Engineer: The site on RepL, a replication/maintenance protein from Vibrio, mixes greasy helical surface with polar and charged side chains. A binder has to cover the first without stranding the second away from water.

The target is: MVEKRNKNTIATRSVKAGTTQMVDPETGELTTVQHYEVKDVDINWNKVWLGHLLDVLEMVGSKKMQVISWLLEHRNTKTNEVVATQQLIMDELNLSKKTVNETFKALQEAGVIVKIRNGFWQLSPNFIWQGDNNKRMDILLTYKMNESTEIED

The starting 90-residue minibinder is: EKEFLDKAEKIPELLIKKSKNWNQEDKLALAKVLYFSLLGMKKEYKELLKKDSSESTKAEFEKIKNIFKNLIKEISGWDEKEYEEWKKKQ

Modelled complex:
Amino acid sequence: MVEKRNKNTIATRSVKAGTTQMVDPETGELTTVQHYEVKDVDINWNKVWLGHLLDVLEMVGSKKMQVISWLLEHRNTKTNEVVATQQLIMDELNLSKKTVNETFKALQEAGVIVKIRNGFWQLSPNFIWQGDNNKRMDILLTYKMNESTEIED
Amino acid sequence: EKEFLDKAEKIPELLIKKSKNWNQEDKLALAKVLYFSLLGMKKEYKELLKKDSSESTKAEFEKIKNIFKNLIKEISGWDEKEYEEWKKKQ
């Protein structure tokens, strides 16, 4: 298993710094979130990113690239969040249910997207980021928290 | 074994080879992914240049722009005029 490239797409080191309770704005429920401090930025980002793209291409193949392109075009560039229901993607791109499902599964396994809730996803800022540089690490931490919530459910 | 960082210079060639037999729609999708990534790097370097306007920082970004531009042109089959026209539409 080649995991080194996924770890190397994260340009900083995180250090465990405690826990924080967060309130879900829709339900009012409390969740416990591990807080991390962000220490460094790795200036070799472009080389790591190209390698990550190659890994994604090897996992998803050419026919799924249109889904990736669509997600990039329709994301909120400040948060990397995107509304993407199965039916919307099928209709917009004229793709089968099977193709859409396989693509989203492959993208989740590659660490490119995380599910927030049905039809609502976040792209990893390690894969793509056009927002403010000072917000990138906050969004990466949010992404990591969304990943942890997926596992717990 | 993966000596990925040691082989990083070959990645553009691998992307070109991987996409060689794709249809044009899939090639254009890959070109968009590359271009959106370049836009993100451009924003990052704009902020770096505010803090460090050295010629080495400027040269590093010009190298990155050229790598991505040439990669997009090779994947799409576009010449310089076609690339510039496509870029304006994005």

Analyst: The structures here are computed, not measured, so every binding effect is a prediction. Residues are the binder's unless I assign them to the target.

Engineer: So if I introduce W22V+D26N, does binding go down?

Analyst: Yes, predicted binding drops. W22, in a loop, lies against target L57, S62 and M65, whereas valine reaches only target G61. N26 keeps the hydrogen bond to target Q66, but the binder shifts. Losing the large ring is a plausible cause.

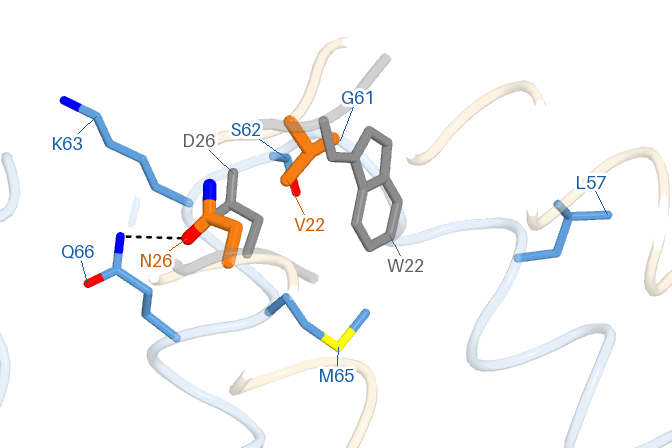
W22V+D26N near target L57, S62, M65 and Q66, with old side chains gray, new ones orange and target residues blue. Here and below, any dashes link polar atoms that lie close in one sampled model; only those that persist from model to model count as bonds in the text.

Engineer: Is D26E+K43R worth pursuing?

Analyst: No, it is predicted to bind far worse. On helix 2, D26 hydrogen-bonds to target Q66 and K43 forms a salt bridge with target D132. Both mutations preserve charge, yet the mutant has no reliable placement, so contacts cannot explain the loss.

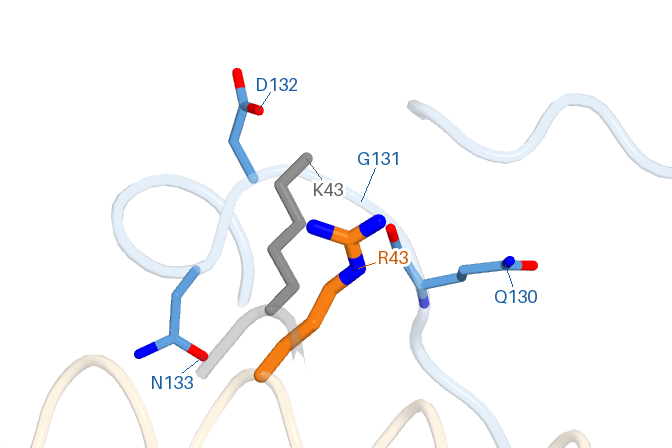
K43R near target G131 and D132.

Engineer: How would you classify V33I+E44N+L48I: enhancing, neutral or detrimental?

Analyst: Enhancing, by prediction, making this the best design so far. All sit on helix 2. As the binder shifts, I33 trades target W49 and L53 for target L57, M65 and I68. N44 replaces a salt bridge to target R136 with hydrogen bonds to target N46, N133 and the D42 backbone. I48 newly reaches target D42 and I43. Either the nonpolar packing or the hydrogen bonding could account for the gain.

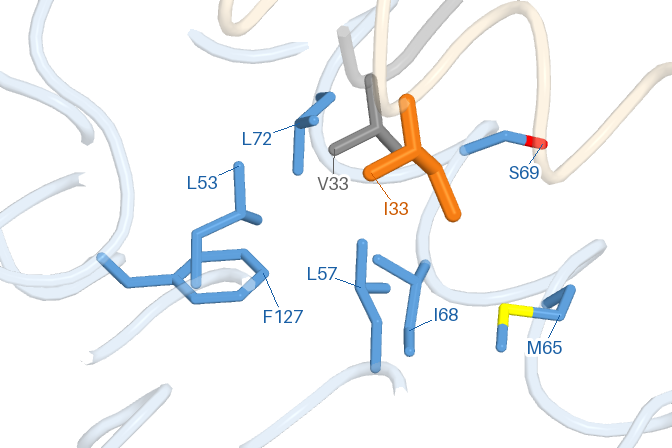
V33I among target L57, M65, I68 and L72.

Engineer: Does adding K7F+K43Q+S56E cost us anything?

Analyst: No, it gains predicted binding, and we carry it forward. On helix 1, F7 exchanges lysine's salt bridge with target D55 for packing against target L50, G51 and L54, a patch that should suit a flat ring. Q43 stays against target Q130 and G131 without the bridge to target D132. Position 56 makes no lasting contact.

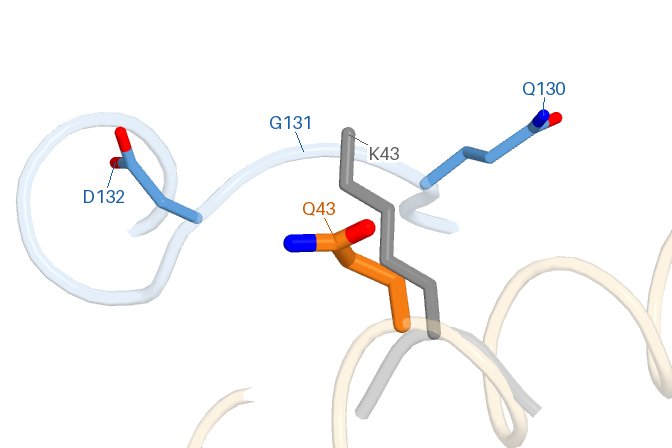
K43Q beside target Q130, G131 and D132.

Engineer: If I put A29S+S37G into that design, does binding go down?

Analyst: Yes, the predicted drop is large. S29 meets target M65 and Q66 as alanine does, and position 37 still only grazes the target, but the binder shifts and F7 loses packing. Both mutations may weaken helix 2, since each lowers helix propensity.

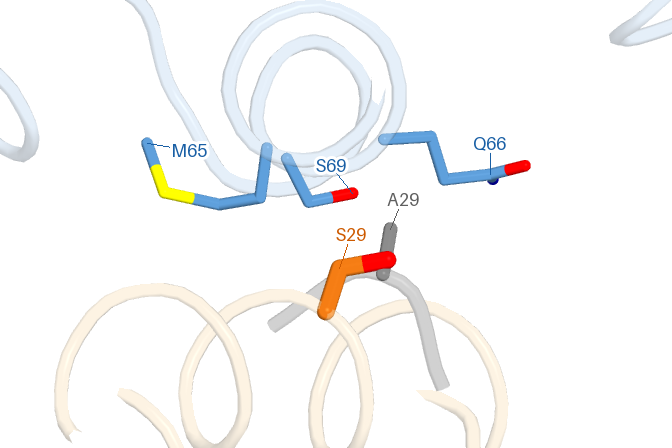
A29S beside target M65 and Q66.

Engineer: Is the S37G+N44H mutant worth pursuing?

Analyst: No, its modelled binding is far worse. N44 hydrogen-bonds to target N46 and rests on target W49, while histidine merely brushes target D42. The lost amide contacts, glycine's flexibility or both could be responsible.

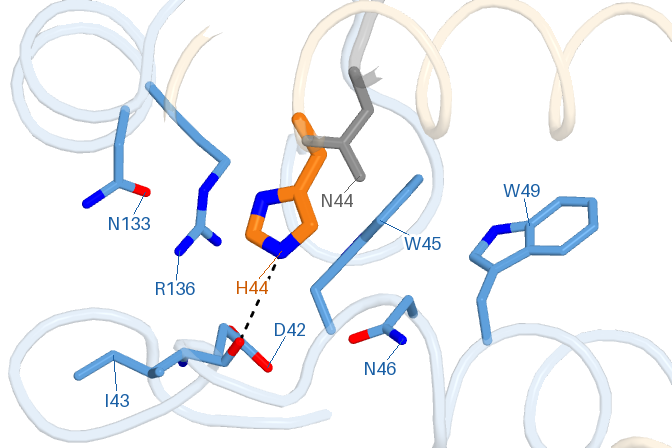
N44H near target D42, N46 and W49.

Engineer: How do you classify L34I+F36K+E47Y?

Analyst: Strongly detrimental to predicted affinity. I34 loses a faint contact with target L53, and K36 keeps target L72 but leaves target E73, despite their opposite charges. Y47 removes a like-charge pairing with target D132 but forfeits hydrogen bonds to target N133, which may offset that relief.

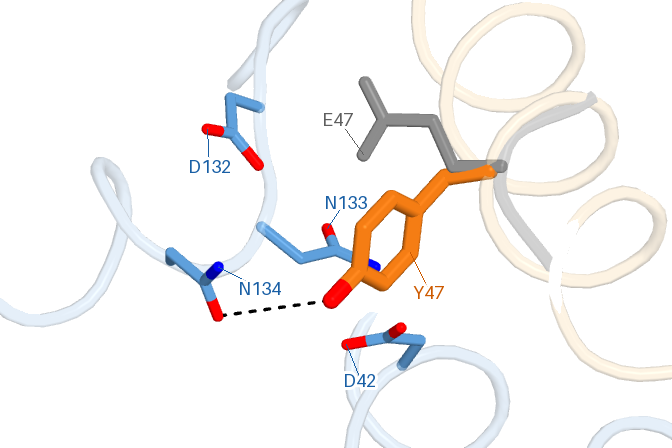
E47Y near target D132 and N133, with the old binder laid onto the new pose.

Engineer: Does I11V+A29S cost us any binding?

Analyst: Yes, a great deal in the prediction. On helix 1, the shorter V11 keeps target L54 but loses target L50. S29 keeps the same neighbors, though its hydroxyl may be poorly accommodated beside target M65.

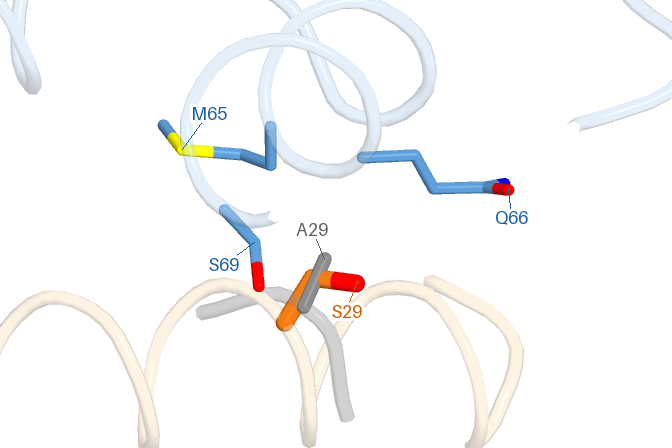
A29S with target M65, Q66 and S69.

Engineer: If I introduce D6E+Q43N+F68Y, does binding fall?

Analyst: Yes, computed binding falls sharply. Position 6 has no stable contact, N43 hydrogen-bonds to the target Q130 backbone, and Y68 on helix 3 settles against target W49 and L50. But the binder moves and F7 leaves target G51 and L54, perhaps outweighing those local gains.

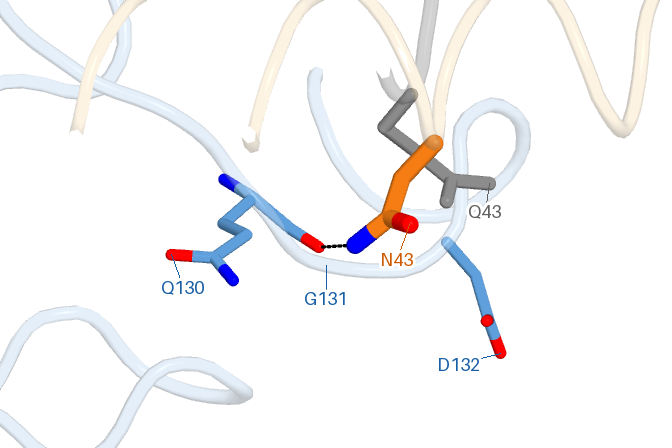
Q43N beside target Q130 and G131.

Engineer: Is A29S+S37G+F68Y worth taking further?

Analyst: No, it is expected to bind far worse. Contacts at positions 29 and 37 change little. Tyrosine again packs more fully than F68 while the shifted binder loses F4 and F7 contacts, so it does not rescue A29S+S37G.

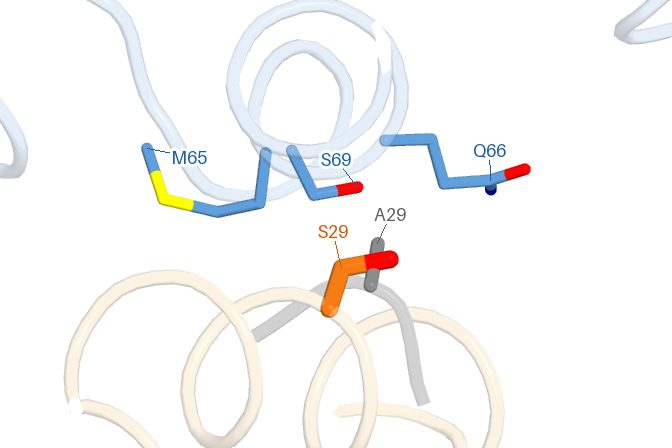
A29S near target M65 and Q66.

Engineer: Is L15T+I33L+L34I enhancing, neutral or detrimental?

Analyst: Detrimental, as modelled. L33 swaps target I68 and S69 for target L53 and F127, and I34 also meets target L53. However, the smaller, polar T15 scarcely reaches target L57, and L30 loses it too. Uncovering that leucine may be the cost.

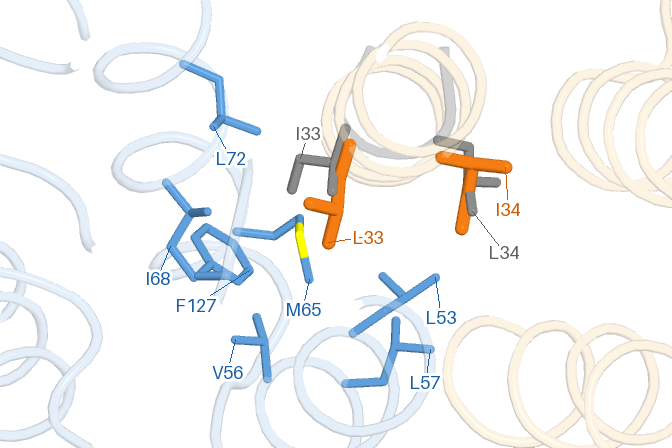
I33L+L34I among target L53, M65, L72 and F127.

Engineer: Does L30R+F68V cost us anything?

Analyst: Yes, the predicted loss is large, with no dependable bound arrangement. L30 normally covers target L57, where a charge would probably be unwelcome, and F68 lightly touches target L50.

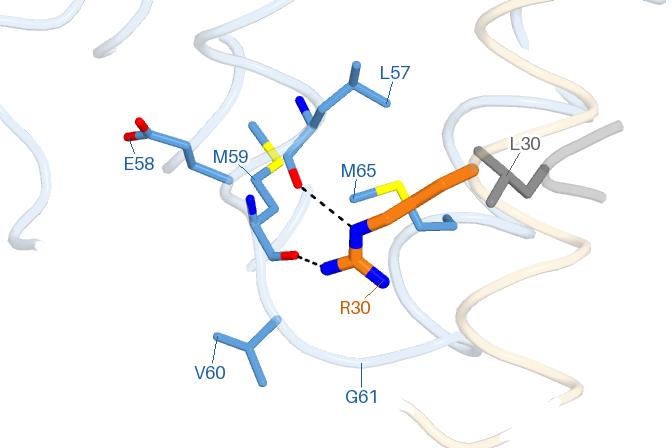
L30R near target L57 and M65.

Engineer: With F4S+L39D, does binding go down?

Analyst: Yes, steeply in the prediction. F4 spreads over target N46, K47 and L50, whereas serine offers only a hydrogen bond to target K47. D39 nearly loses leucine's contact with target Q130. Small polar groups seem poor substitutes for that packing.

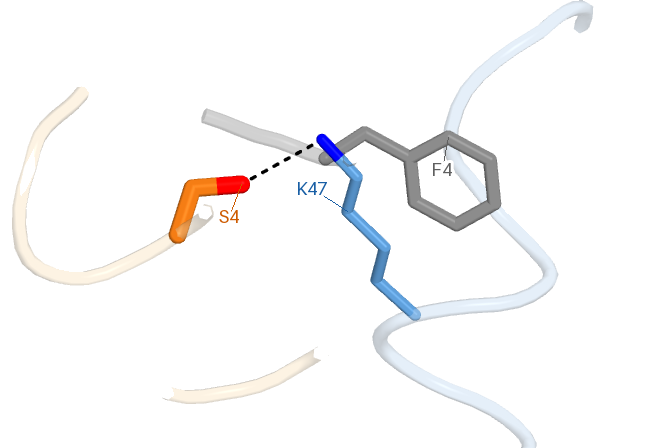
F4S beside target K47, with the old binder laid onto the new pose.

Engineer: Is K32R+Y45W worth pursuing?

Analyst: No, predicted binding is far weaker. R32 retains the salt bridge with target E73 but loses lysine's packing against target S69 and E73. Position 45 still skims target N46, while N44 loses its hydrogen bond there. These modest changes don't fully explain the size of the drop.

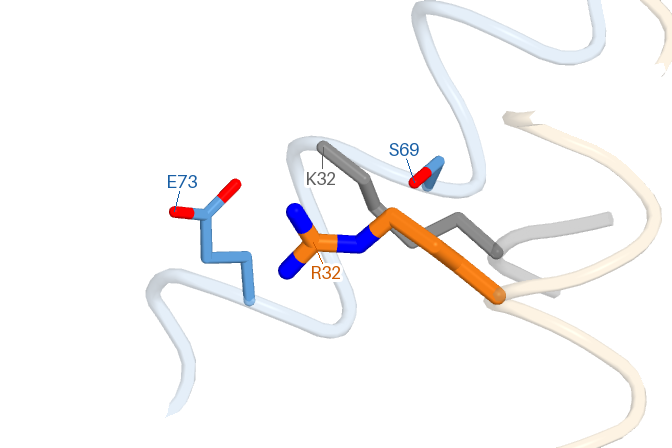
K32R beside target S69 and E73.

Engineer: How would you classify K18M+E25D+F36N?

Analyst: Strongly detrimental by prediction, and its placement is uncertain. Methionine's side chain cannot reproduce K18's hydrogen bond to the target L57 backbone. The shorter D25 and N36 may also sacrifice packing, on target Q66 and on target L72 and E73 respectively.

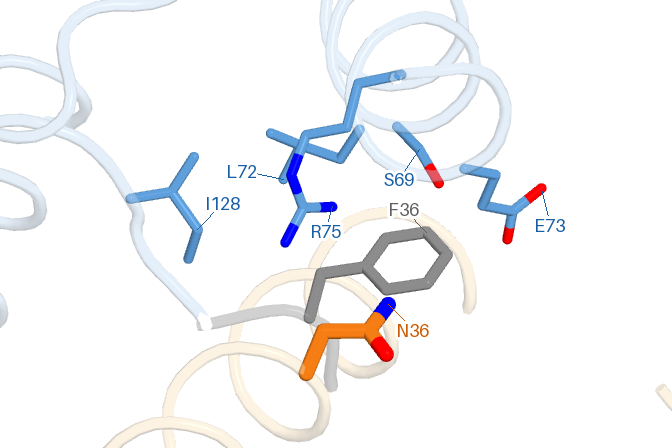
F36N near target L72 and E73.

Engineer: Is there a binding cost to W22Q+A29R+L30M?

Analyst: Yes, a large predicted one. Q22 leaves target S62 and M65, M30 leaves target L57, and both end up on target V60. R29 trades target M65 for target S69. The shifted binder appears to lose its hold on the nonpolar patch.

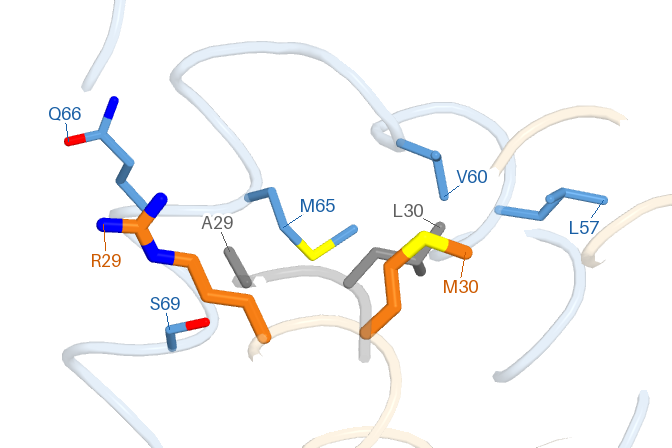
A29R+L30M among target L57, V60, M65 and Q66.

Engineer: If I introduce I11V+W86F, does binding go down?

Analyst: No, predicted binding goes up, and this becomes the best design so far. Here V11 keeps both target L50 and L54, and I33 gains target L53. Position 86, on helix 4, has no persistent contact either way, so the contacts explain little. Valine is evidently tolerated here, which casts suspicion on serine in I11V+A29S.

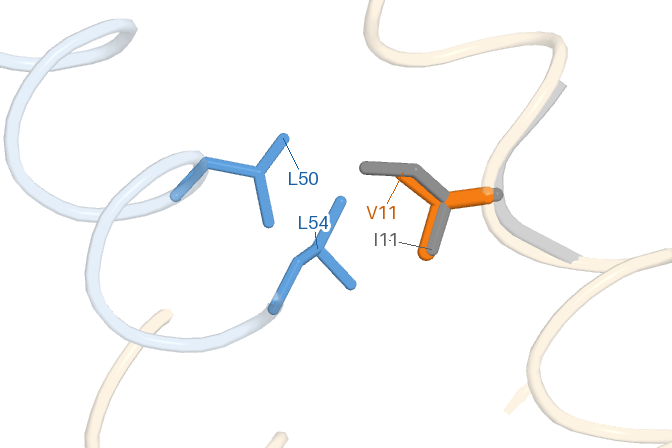
I11V beside target L50 and L54.

Engineer: Is A29S+Q43N worth adding to that?

Analyst: No, it is predicted to bind worse. N43 replaces packing with hydrogen bonds to the backbone of target Q130 and G131, while E47 loses its bond to the target N133 backbone. S29 again keeps alanine's contacts. Every mutant containing A29S fares worse, although none tests it alone.

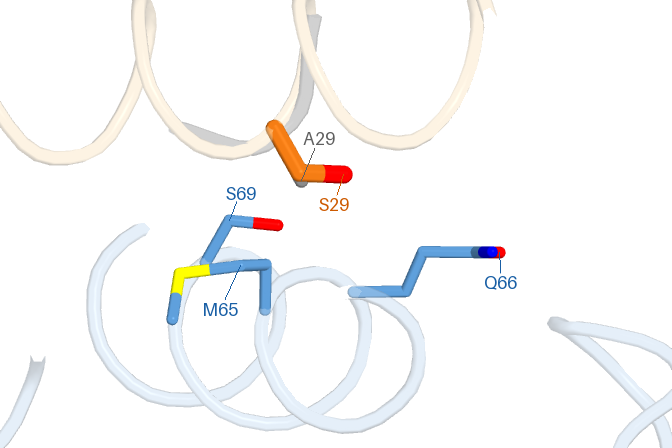
A29S alongside target M65, Q66 and S69.

Engineer: Which design comes out best overall?

Analyst: The one carrying K7F+I11V+V33I+K43Q+E44N+L48I+S56E+W86F. It is predicted to bind far better than the start, with a confidently modelled interface.

Its sequence is: EKEFLDFAEKVPELLIKKSKNWNQEDKLALAKILYFSLLGMKQNYKEILKKDSSEETKAEFEKIKNIFKNLIKEISGWDEKEYEEFKKKQ

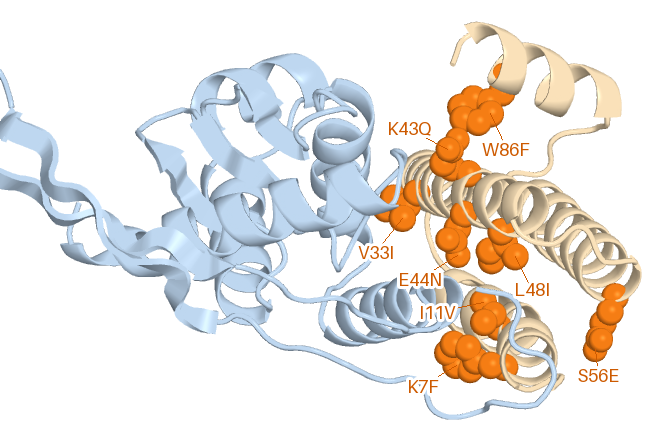
The final complex, with the target pale blue, the binder pale orange and side chains that differ from the start as orange spheres.

Engineer: So what does this target want from a binder?

Analyst: The predictions favor broad nonpolar coverage, though grouped mutations leave individual roles inferred. On helix 1, that means aromatic F4 and F7 and aliphatic V11 over the patch around target L50 and L54. L15 and L30 cover target L57, bulky W22 and small A29 meet target M65, and I33 and F36 cover target L72.

Around that core, they favor matched polar partners: K18 with the target L57 backbone, D26 with target S62 and Q66, K32 with target E73, Q43 against target Q130, N44 with target N46, and E47 with target N133.

They disfavor mutants that put polar or charged groups at the nonpolar positions, including serine at 29, or glycine at 37. Even conservative swaps deserve caution, since a new local contact can come with a shift that pulls helix 1's rings away from their partners.